# Designing a minibinder against an integron gene cassette protein

A phenylalanine lay on the first strand of the target, an integron gene cassette protein from *Rhodopirellula sallentina*, in a site built from strands, loops and a short helical stretch. A 74-residue minibinder was varied against this site, with each variant compared with its parent, the best design up to that point. All structures and binding effects described here were predicted, and none was measured.

Target sequence: MGFEIFAMSDDAAALPTREEFLTPFGDAIKSDADGWMQLDFGGIPNSCDVSYSVDDSGFVRGFTVFRPVTSPLLWAAIFALIRDYQFFVMWPGDCAPVVGDSGTPLPQGLADDFGDAIVAQSENDLPRLIKES

Starting binder: LRIHKDGTVELTPEEAGIDKEVIRFMVRLARALLADLEIEELGERARRRLRNYMGGADDPYYDAMIEALREARR

Predicted complex (target, then binder):
């Protein structure tokens, strides 16, 4: 079990279709085995995996980034998704949920356990918040 | 692994490399994500919701997390 970033959504969230979800990752996608993607952002050691699932209506409700790499392209893709859609992001540790917009719906009770959400202003906020946590 | 009602995490020898604090985080998260479900719904529906939220990344811990939440509500 390595370090993971979890991107999740409330039932009311506006979410991407599979095609919309894949778009920010672009040419970095080297394979996709039934929702398990291998990403390569410019060679070793800039590879990581993303797992996602598609609900019965065709929307991606969540995804997990395994052992995220330091490539700015990864963070730009994650930020594009949380800015354009209504995922919230968390990781193991003492963290608040991170959103791309203050209007992102959150599951009831989440703030009671984890505190109020932090709004990321750029893709650089994500690795900074993870490092500071 | 086994997660007790008081939050204690028990690992088998084969699981010695697992970080117990990560497991406790996962249980906190699952509690919040499943908070709207009644105890009768803490089975397959709960498992499917966790899988969807975590992108199918799953894994062997969903059953233990769900059981810990069922124990907490009994």
């Amino acid at each position: 079990m390595g370090f993971e970033i979890f991107a999740m959504s409330d039932d009311a969230a506006a979410l991407p279709t599979r095609e919309e979800f894949l778009t920010p990752f672009g040419d970095a996608i080297k394979s996709d085995a039934d929702g398990w993607m291998q990403l390569d952002f410019g060679g070793i050691p800039n590879s990581c995996d993303v797992s996602y699932s598609v609900d019965d209506s065709g929307f991606v409700r969540g995804f997990t980034v395994f052992r995220p790499v330091t490539s700015p392209l990864l963070w730009a893709a994650i930020f594009a998704l949380i800015r354009d859609y209504q995922f919230f992001v968390m990781w193991p540790g003492d963290c608040a949920p991170v959103v791309g917009d203050s209007g992102t719906p959150l599951p009831q009770g989440l703030a009671d356990d984890f505190g109020d959400a932090i709004v990321a202003q750029s893709e650089n906020d994500l690795p900074r918040l993870i490092k500071e946590s | 692994l086994r997660i007790h009602k008081d939050g204690t995490v028990e690992l088998t020898p084969e699981e010695a490399g697992i970080d117990k604090e990560v497991i406790r985080f996962m249980v906190r998260l699952a509690r919040a994500l499943l908070a709207d479900l009644e105890i009768e719904e803490l089975g397959e529906r709960a498992r499917r919701r966790l899988r969807n939220y975590m992108g199918g990344a799953d894994d062997p811990y969903y059953d233990a997390m769900i059981e810990a939440l069922r124990e907490a509500r009994r």

In the starting model, the binder's first helix lay against target Phe6, Met8, Pro92 and Phe114, while its second helix and the following loop made backbone hydrogen bonds to the target.

## 1. Position 58

Phenylalanine in place of binder Asp58 ranked better. The aspartate, in the loop after the second helix, had made no steady contact, whereas the ring packed against target Phe6, Thr64 and Phe66. Covering this largely nonpolar strand surface probably outweighed the backbone hydrogen bonds lost at binder Asn52, Met54 and Gly55. Binder Arg28 also gained a salt bridge to target Asp94. This variant became the parent.

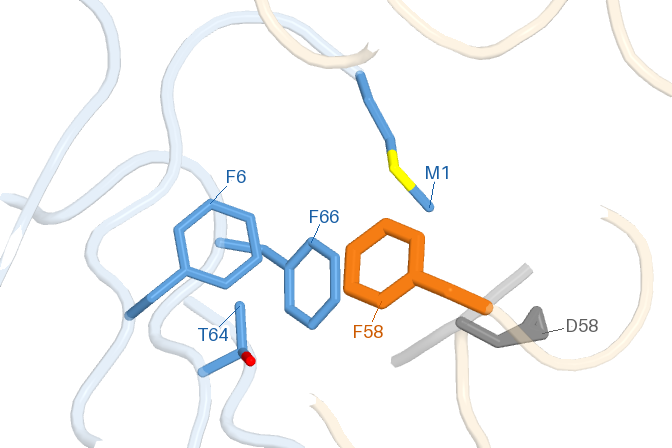
Phenylalanine in place of Asp58 near target Phe6, Thr64 and Phe66, with the old side chain gray, the new one orange and target residues blue. Each close-up shows one of several predicted models, with close polar atoms joined by dashes; the text follows the consensus of the predictions, so the two can differ.

## 2. Position 26

With phenylalanine in place of Met26, in the binder's first helix, the design ranked worse. Both side chains touched target Phe6, so the ring found no new partner, and binder Phe58 lost its contact with target Thr64. The flexible methionine may have fitted more easily around the shared Phe6.

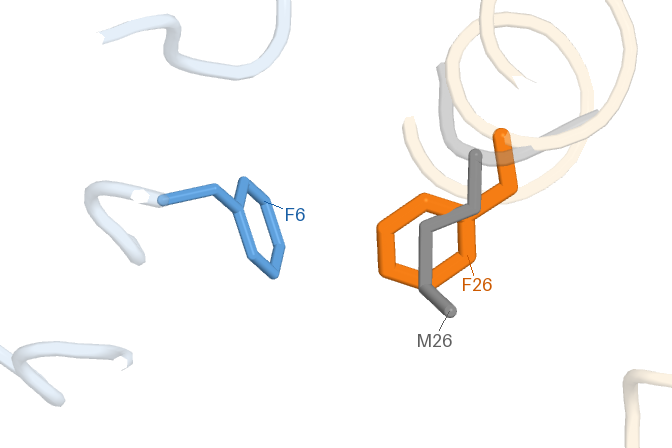
Phenylalanine in place of Met26, beside target Phe6.

## 3. Position 25

Proline in place of binder Phe25 ranked far worse. From the first helix, the phenylalanine had reached target Phe6, Met90, Trp91, Pro92 and Phe114, but proline touched only Pro92. The likely cost was an emptied hydrophobic pocket, perhaps compounded by proline's inability to donate a helical backbone hydrogen bond.

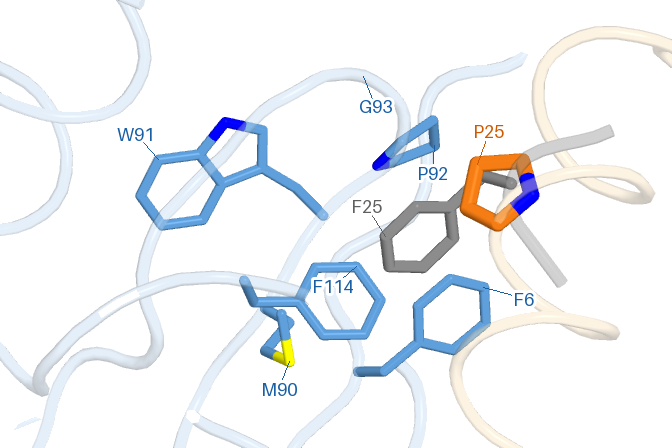
Proline in place of Phe25, among target Phe6, Met90, Trp91, Pro92 and Phe114.

## 4. Positions 28 and 33

Serine in place of Arg28 and phenylalanine in place of Leu33, both in the binder's first helix, together ranked worse. Serine still touched target Phe114 but gave up the salt bridge to Asp94 and a hydrogen bond to the Asp113 backbone. Phe33 added target Met8 and Phe88 to the leucine's contact with Pro107, while binder Tyr53 shifted from Met8 toward target Asp10 and Asp11. Either lost polar contacts or crowding by the ring could have been responsible.

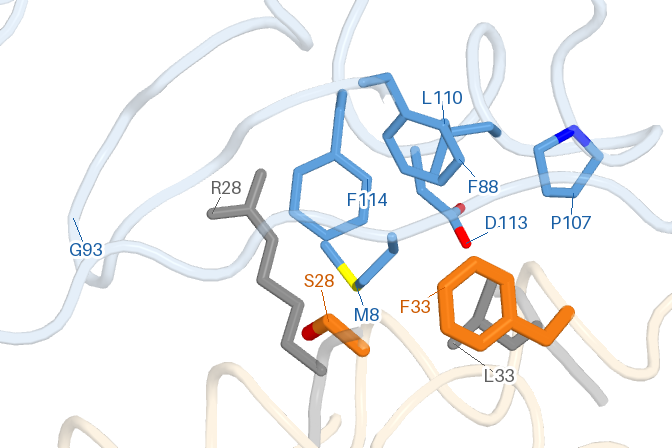
Serine in place of Arg28 and phenylalanine in place of Leu33, with target Met8, Phe88, Pro107, Asp113 and Phe114.

## 5. Positions 25 and 57

A variant with tryptophan in place of binder Phe25 and phenylalanine in place of Ala57 ranked about the same as the parent. Trp25 kept most of the pocket contacts and hydrogen-bonded to the backbone of target Trp91 and Gly93, but lost Phe114. In the binder's loop, Phe57 settled against target Trp36 and Phe66, which alanine had only grazed, while binder Phe58 lost target Thr64. Gains and losses may have cancelled.

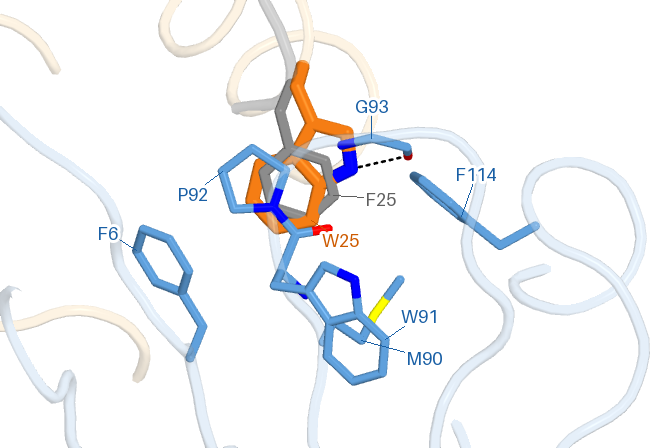
Tryptophan in place of Phe25, with target Phe6, Met90, Trp91, Gly93 and Phe114.

## 6. Position 53

The design ranked worse with phenylalanine in place of Tyr53, in the binder's second helix. The ring stayed against target Met8 and Ser9 but no longer reached Pro107, and binder Leu29 lost target Met90. The missing hydroxyl had made no steady hydrogen bond to the target, so the contacts explained the result only in part.

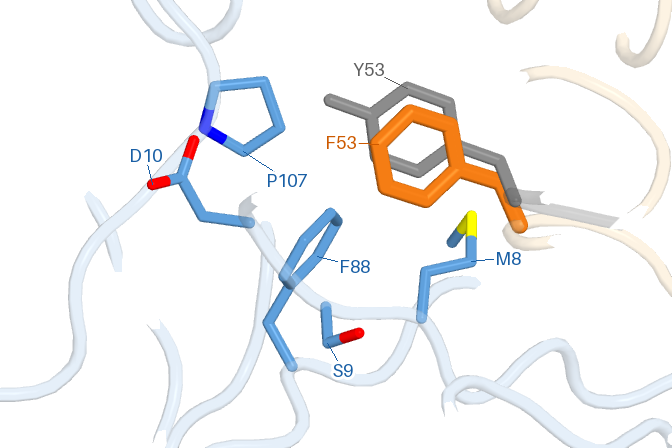
Phenylalanine in place of Tyr53, near target Met8, Ser9 and Pro107.

## 7. Position 29

Histidine in place of binder Leu29 ranked far worse, and the complex could not be modelled with confidence. The leucine had projected from the first helix against target Met8, Met90 and Phe114. These nonpolar side chains probably offered the histidine's ring nitrogens little to replace their hydrogen bonds with water.

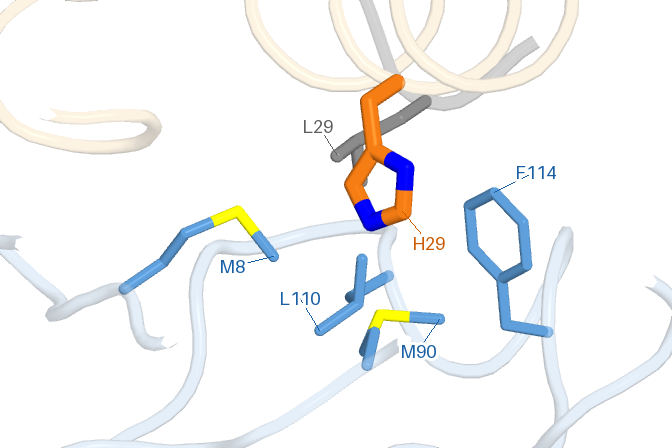
Histidine in place of Leu29, with target Met8, Met90, Leu110 and Phe114.

## 8. Position 28

Alanine in place of binder Arg28 left the ranking essentially unchanged. It kept the contact with target Phe114 but lost the links to Asp94 and the Asp113 backbone, while binder Arg51 and Met54 gained backbone hydrogen bonds to the target. The arginine's polar contacts therefore seemed dispensable. That cast suspicion on Phe33 in variant 4, although serine also suits a helix less well than alanine.

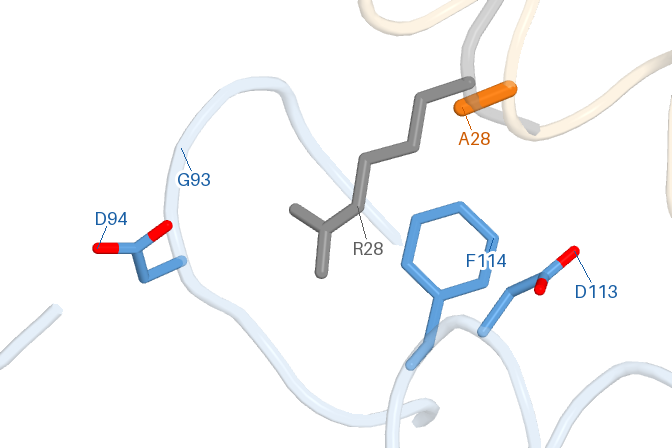
Alanine in place of Arg28, near target Asp94, Asp113 and Phe114.

## 9. Positions 19 and 25

Combining phenylalanine in place of binder Asp19 with valine in place of Phe25 gave a variant that ranked far worse. The loop aspartate had only brushed target Met1 and Gly2, and Phe19 found no steady partner. Val25 touched target Phe6 and Pro92 but fell short of Met90, Trp91 and Phe114. Given the proline result, an underfilled pocket was the likelier cause, though the substitutions were not tested separately.

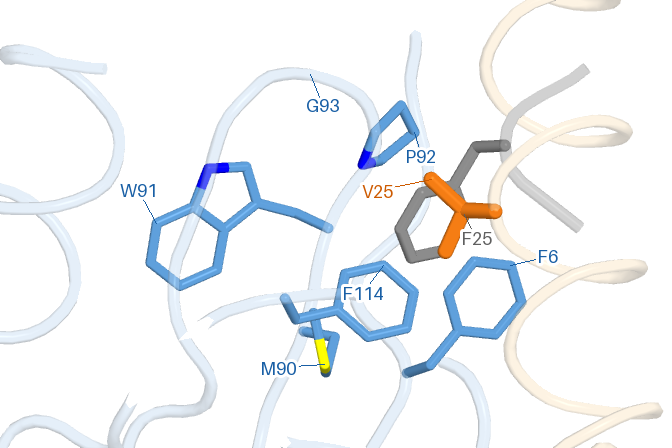
Valine in place of Phe25, among target Phe6, Met90, Trp91, Pro92 and Phe114.

## 10. Position 29

Glutamate in place of binder Leu29 ranked far worse, with no reliable placement of the binder. Keeping the old position would have put a carboxylate among target Met8, Met90 and Phe114, where shedding its water would be costly. Together with the histidine result, this suggested that the position needed a nonpolar side chain.

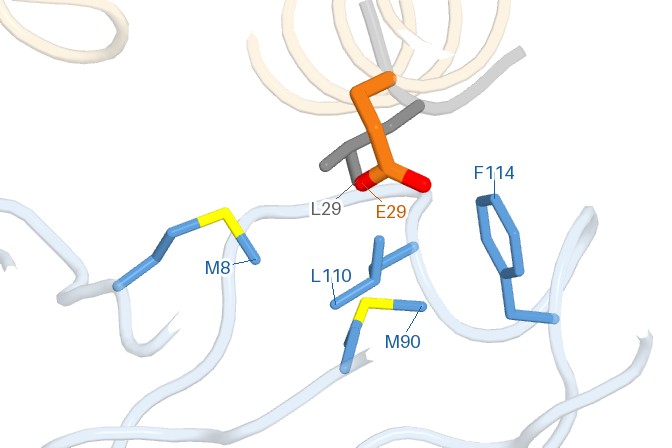
Glutamate in place of Leu29, laid onto the parent's pose beside target Met8, Met90, Leu110 and Phe114.

## 11. Position 19

With glutamine in place of binder Asp19, the design ranked level with its parent. The glutamine made only glancing contact with target Met1. This loop position lay at the fringe of the interface, where removing a charge apparently mattered little.

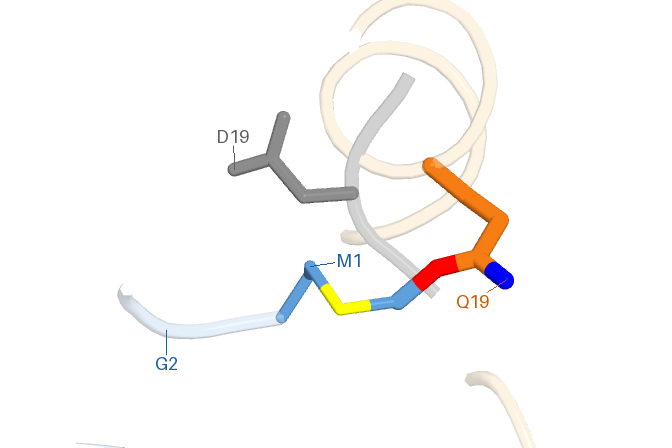
Glutamine in place of Asp19, near target Met1 and Gly2.

## 12. Position 33

Valine in place of binder Leu33 ranked about the same. The leucine had rested on target Pro107, whereas the shorter valine only skimmed Pro107 and Phe88. Elsewhere, target Asp11 gained a salt bridge with binder Arg49 but also came close to the like charge of binder Asp36. Close packing on Pro107 from this position appeared unnecessary.

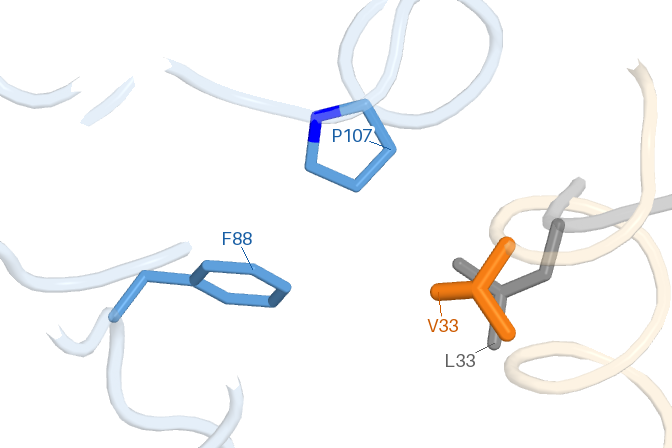
Valine in place of Leu33, near target Phe88 and Pro107.

## 13. Positions 1 and 54

Methionine in place of binder Leu1, together with phenylalanine in place of Met54, ranked better. Neither residue at binder position 1 made steady contact. In the second helix, Met54 had lain only loosely by target Phe6, Met8 and Thr64, while Phe54 packed on Phe6 and Met8 and hydrogen-bonded through its backbone to Thr64. Binder Val22 and Leu33 also gained contacts with target Glu4 and Met8, respectively. The ring was the more plausible source of the gain, though it was not tested alone. Both substitutions passed into the new parent.

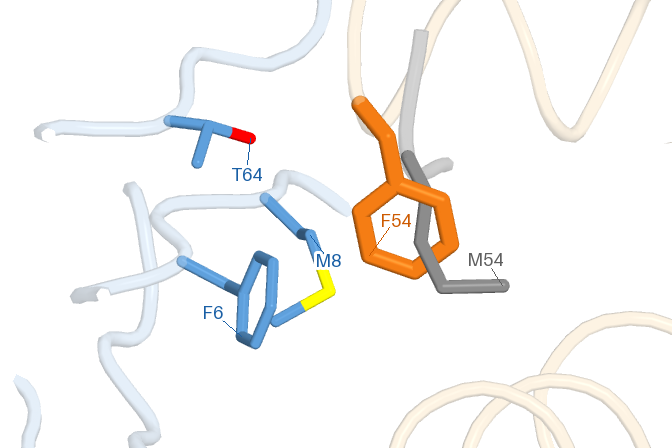
Phenylalanine in place of Met54, with target Phe6, Met8 and Thr64.

## 14. Positions 22 and 32

Alanine in place of Val22 and leucine in place of Ala32, both in the binder's first helix, made no appreciable difference to the ranking. Ala22 loosened the contact with target Glu4, while Leu32 extended beyond target Leu110 to Gly109, Asp113 and Phe114. Binder Asp19 and Asp36 also approached the like charges of target Glu4 and Asp11. Any benefit from the leucine may have been offset.

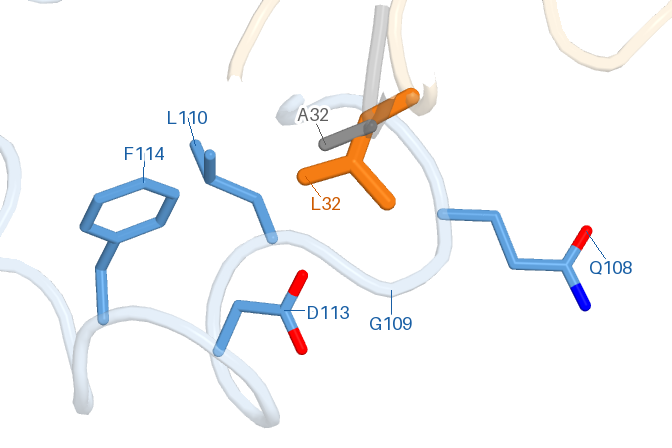
Leucine in place of Ala32, with target Gly109, Leu110, Asp113 and Phe114.

## 15. Position 54

Glutamine in place of binder Phe54 ranked worse. It made only slight contact with target Phe6, Met8 and Thr64, and the backbone hydrogen bond to Thr64 disappeared. Methionine had also sat loosely here, suggesting that a broad, rigid ring covered this patch better than a flexible chain.

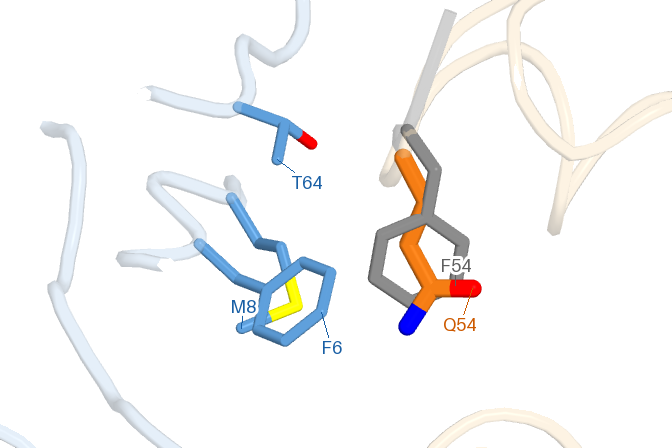
Glutamine in place of Phe54, with target Phe6, Met8 and Thr64.

## 16. Position 53

Tryptophan in place of binder Tyr53 ranked on a par with the parent. It kept the packing on target Met8 and the backbone pairing with Phe63, and traded contact with Arg61 for a hydrogen bond to the Ser9 backbone. Tyrosine and tryptophan both carry a polar group that phenylalanine lacks, which may have suited this spot, although phenylalanine was tried in an earlier parent.

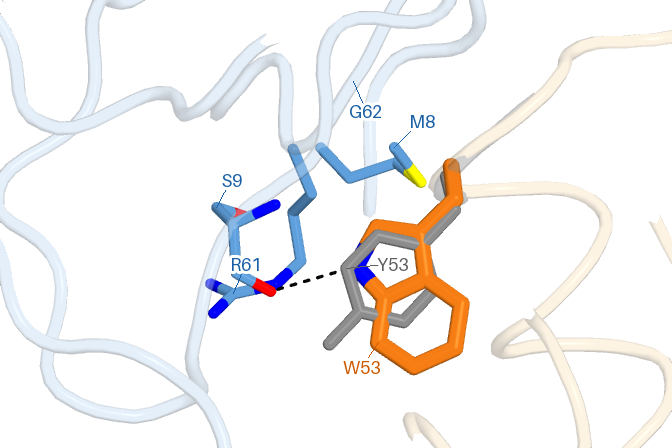
Tryptophan in place of Tyr53, near target Met8, Ser9 and Arg61.

## 17. Position 32

With arginine in place of binder Ala32, the design ranked better. Alanine had touched only target Leu110. Arginine lay along Gly109, Leu110 and Asp113, hydrogen-bonded to the Gly109 backbone and formed a salt bridge with Asp113, and binder Phe58 regained target Thr64. The arginine's long stem and charged tip probably matched this partly nonpolar, partly acidic surface, offering polar contacts that leucine could not. The substitution was kept.

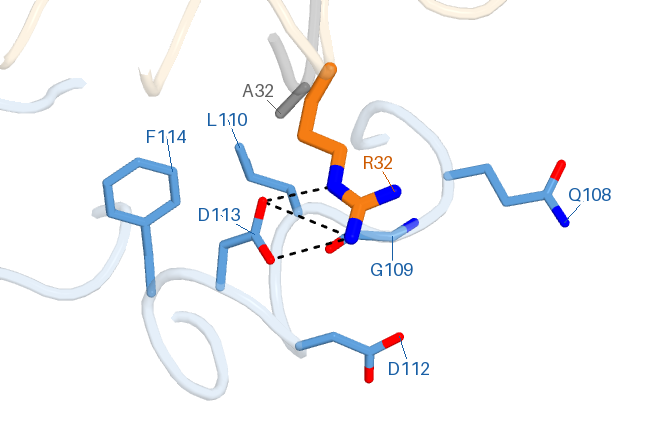
Arginine in place of Ala32, with target Gly109, Leu110 and Asp113.

## The final design

Variant 17 was the best overall, carrying Met1, Arg32, Phe54 and Phe58. It ranked far better than the starting binder, and its interface was predicted with confidence.

Final binder: MRIHKDGTVELTPEEAGIDKEVIRFMVRLARRLLADLEIEELGERARRRLRNYFGGAFDPYYDAMIEALREARR

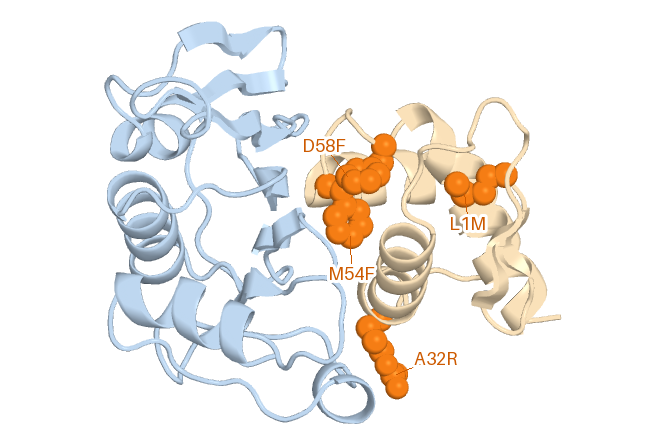
The final complex, with the target pale blue, the binder pale orange and the side chains that differ from the start shown as orange spheres.

## What the predictions favored

The predictions favored a hydrophobic core. Binder position 25 called for a large aromatic ring among target Phe6, Met90, Trp91, Pro92 and Phe114, and position 29 for a nonpolar side chain such as leucine beside target Met8. Phenylalanines at binder positions 54 and 58 extended this core across target Phe6, Met8, Thr64 and Phe66, alongside backbone hydrogen bonds from the second helix and following loop.

At the rim, arginine was favored at binder position 32, facing target Gly109 and Asp113, and position 53 accepted tyrosine or tryptophan. Binder positions 19, 28 and 33 tolerated glutamine, alanine and valine, respectively.

The predictions argued most strongly against small residues at binder position 25 and polar or charged ones at 29, and also against glutamine at 54. Aromatic rings did not help everywhere: phenylalanine was disfavored at 26 and 53, and possibly at 33.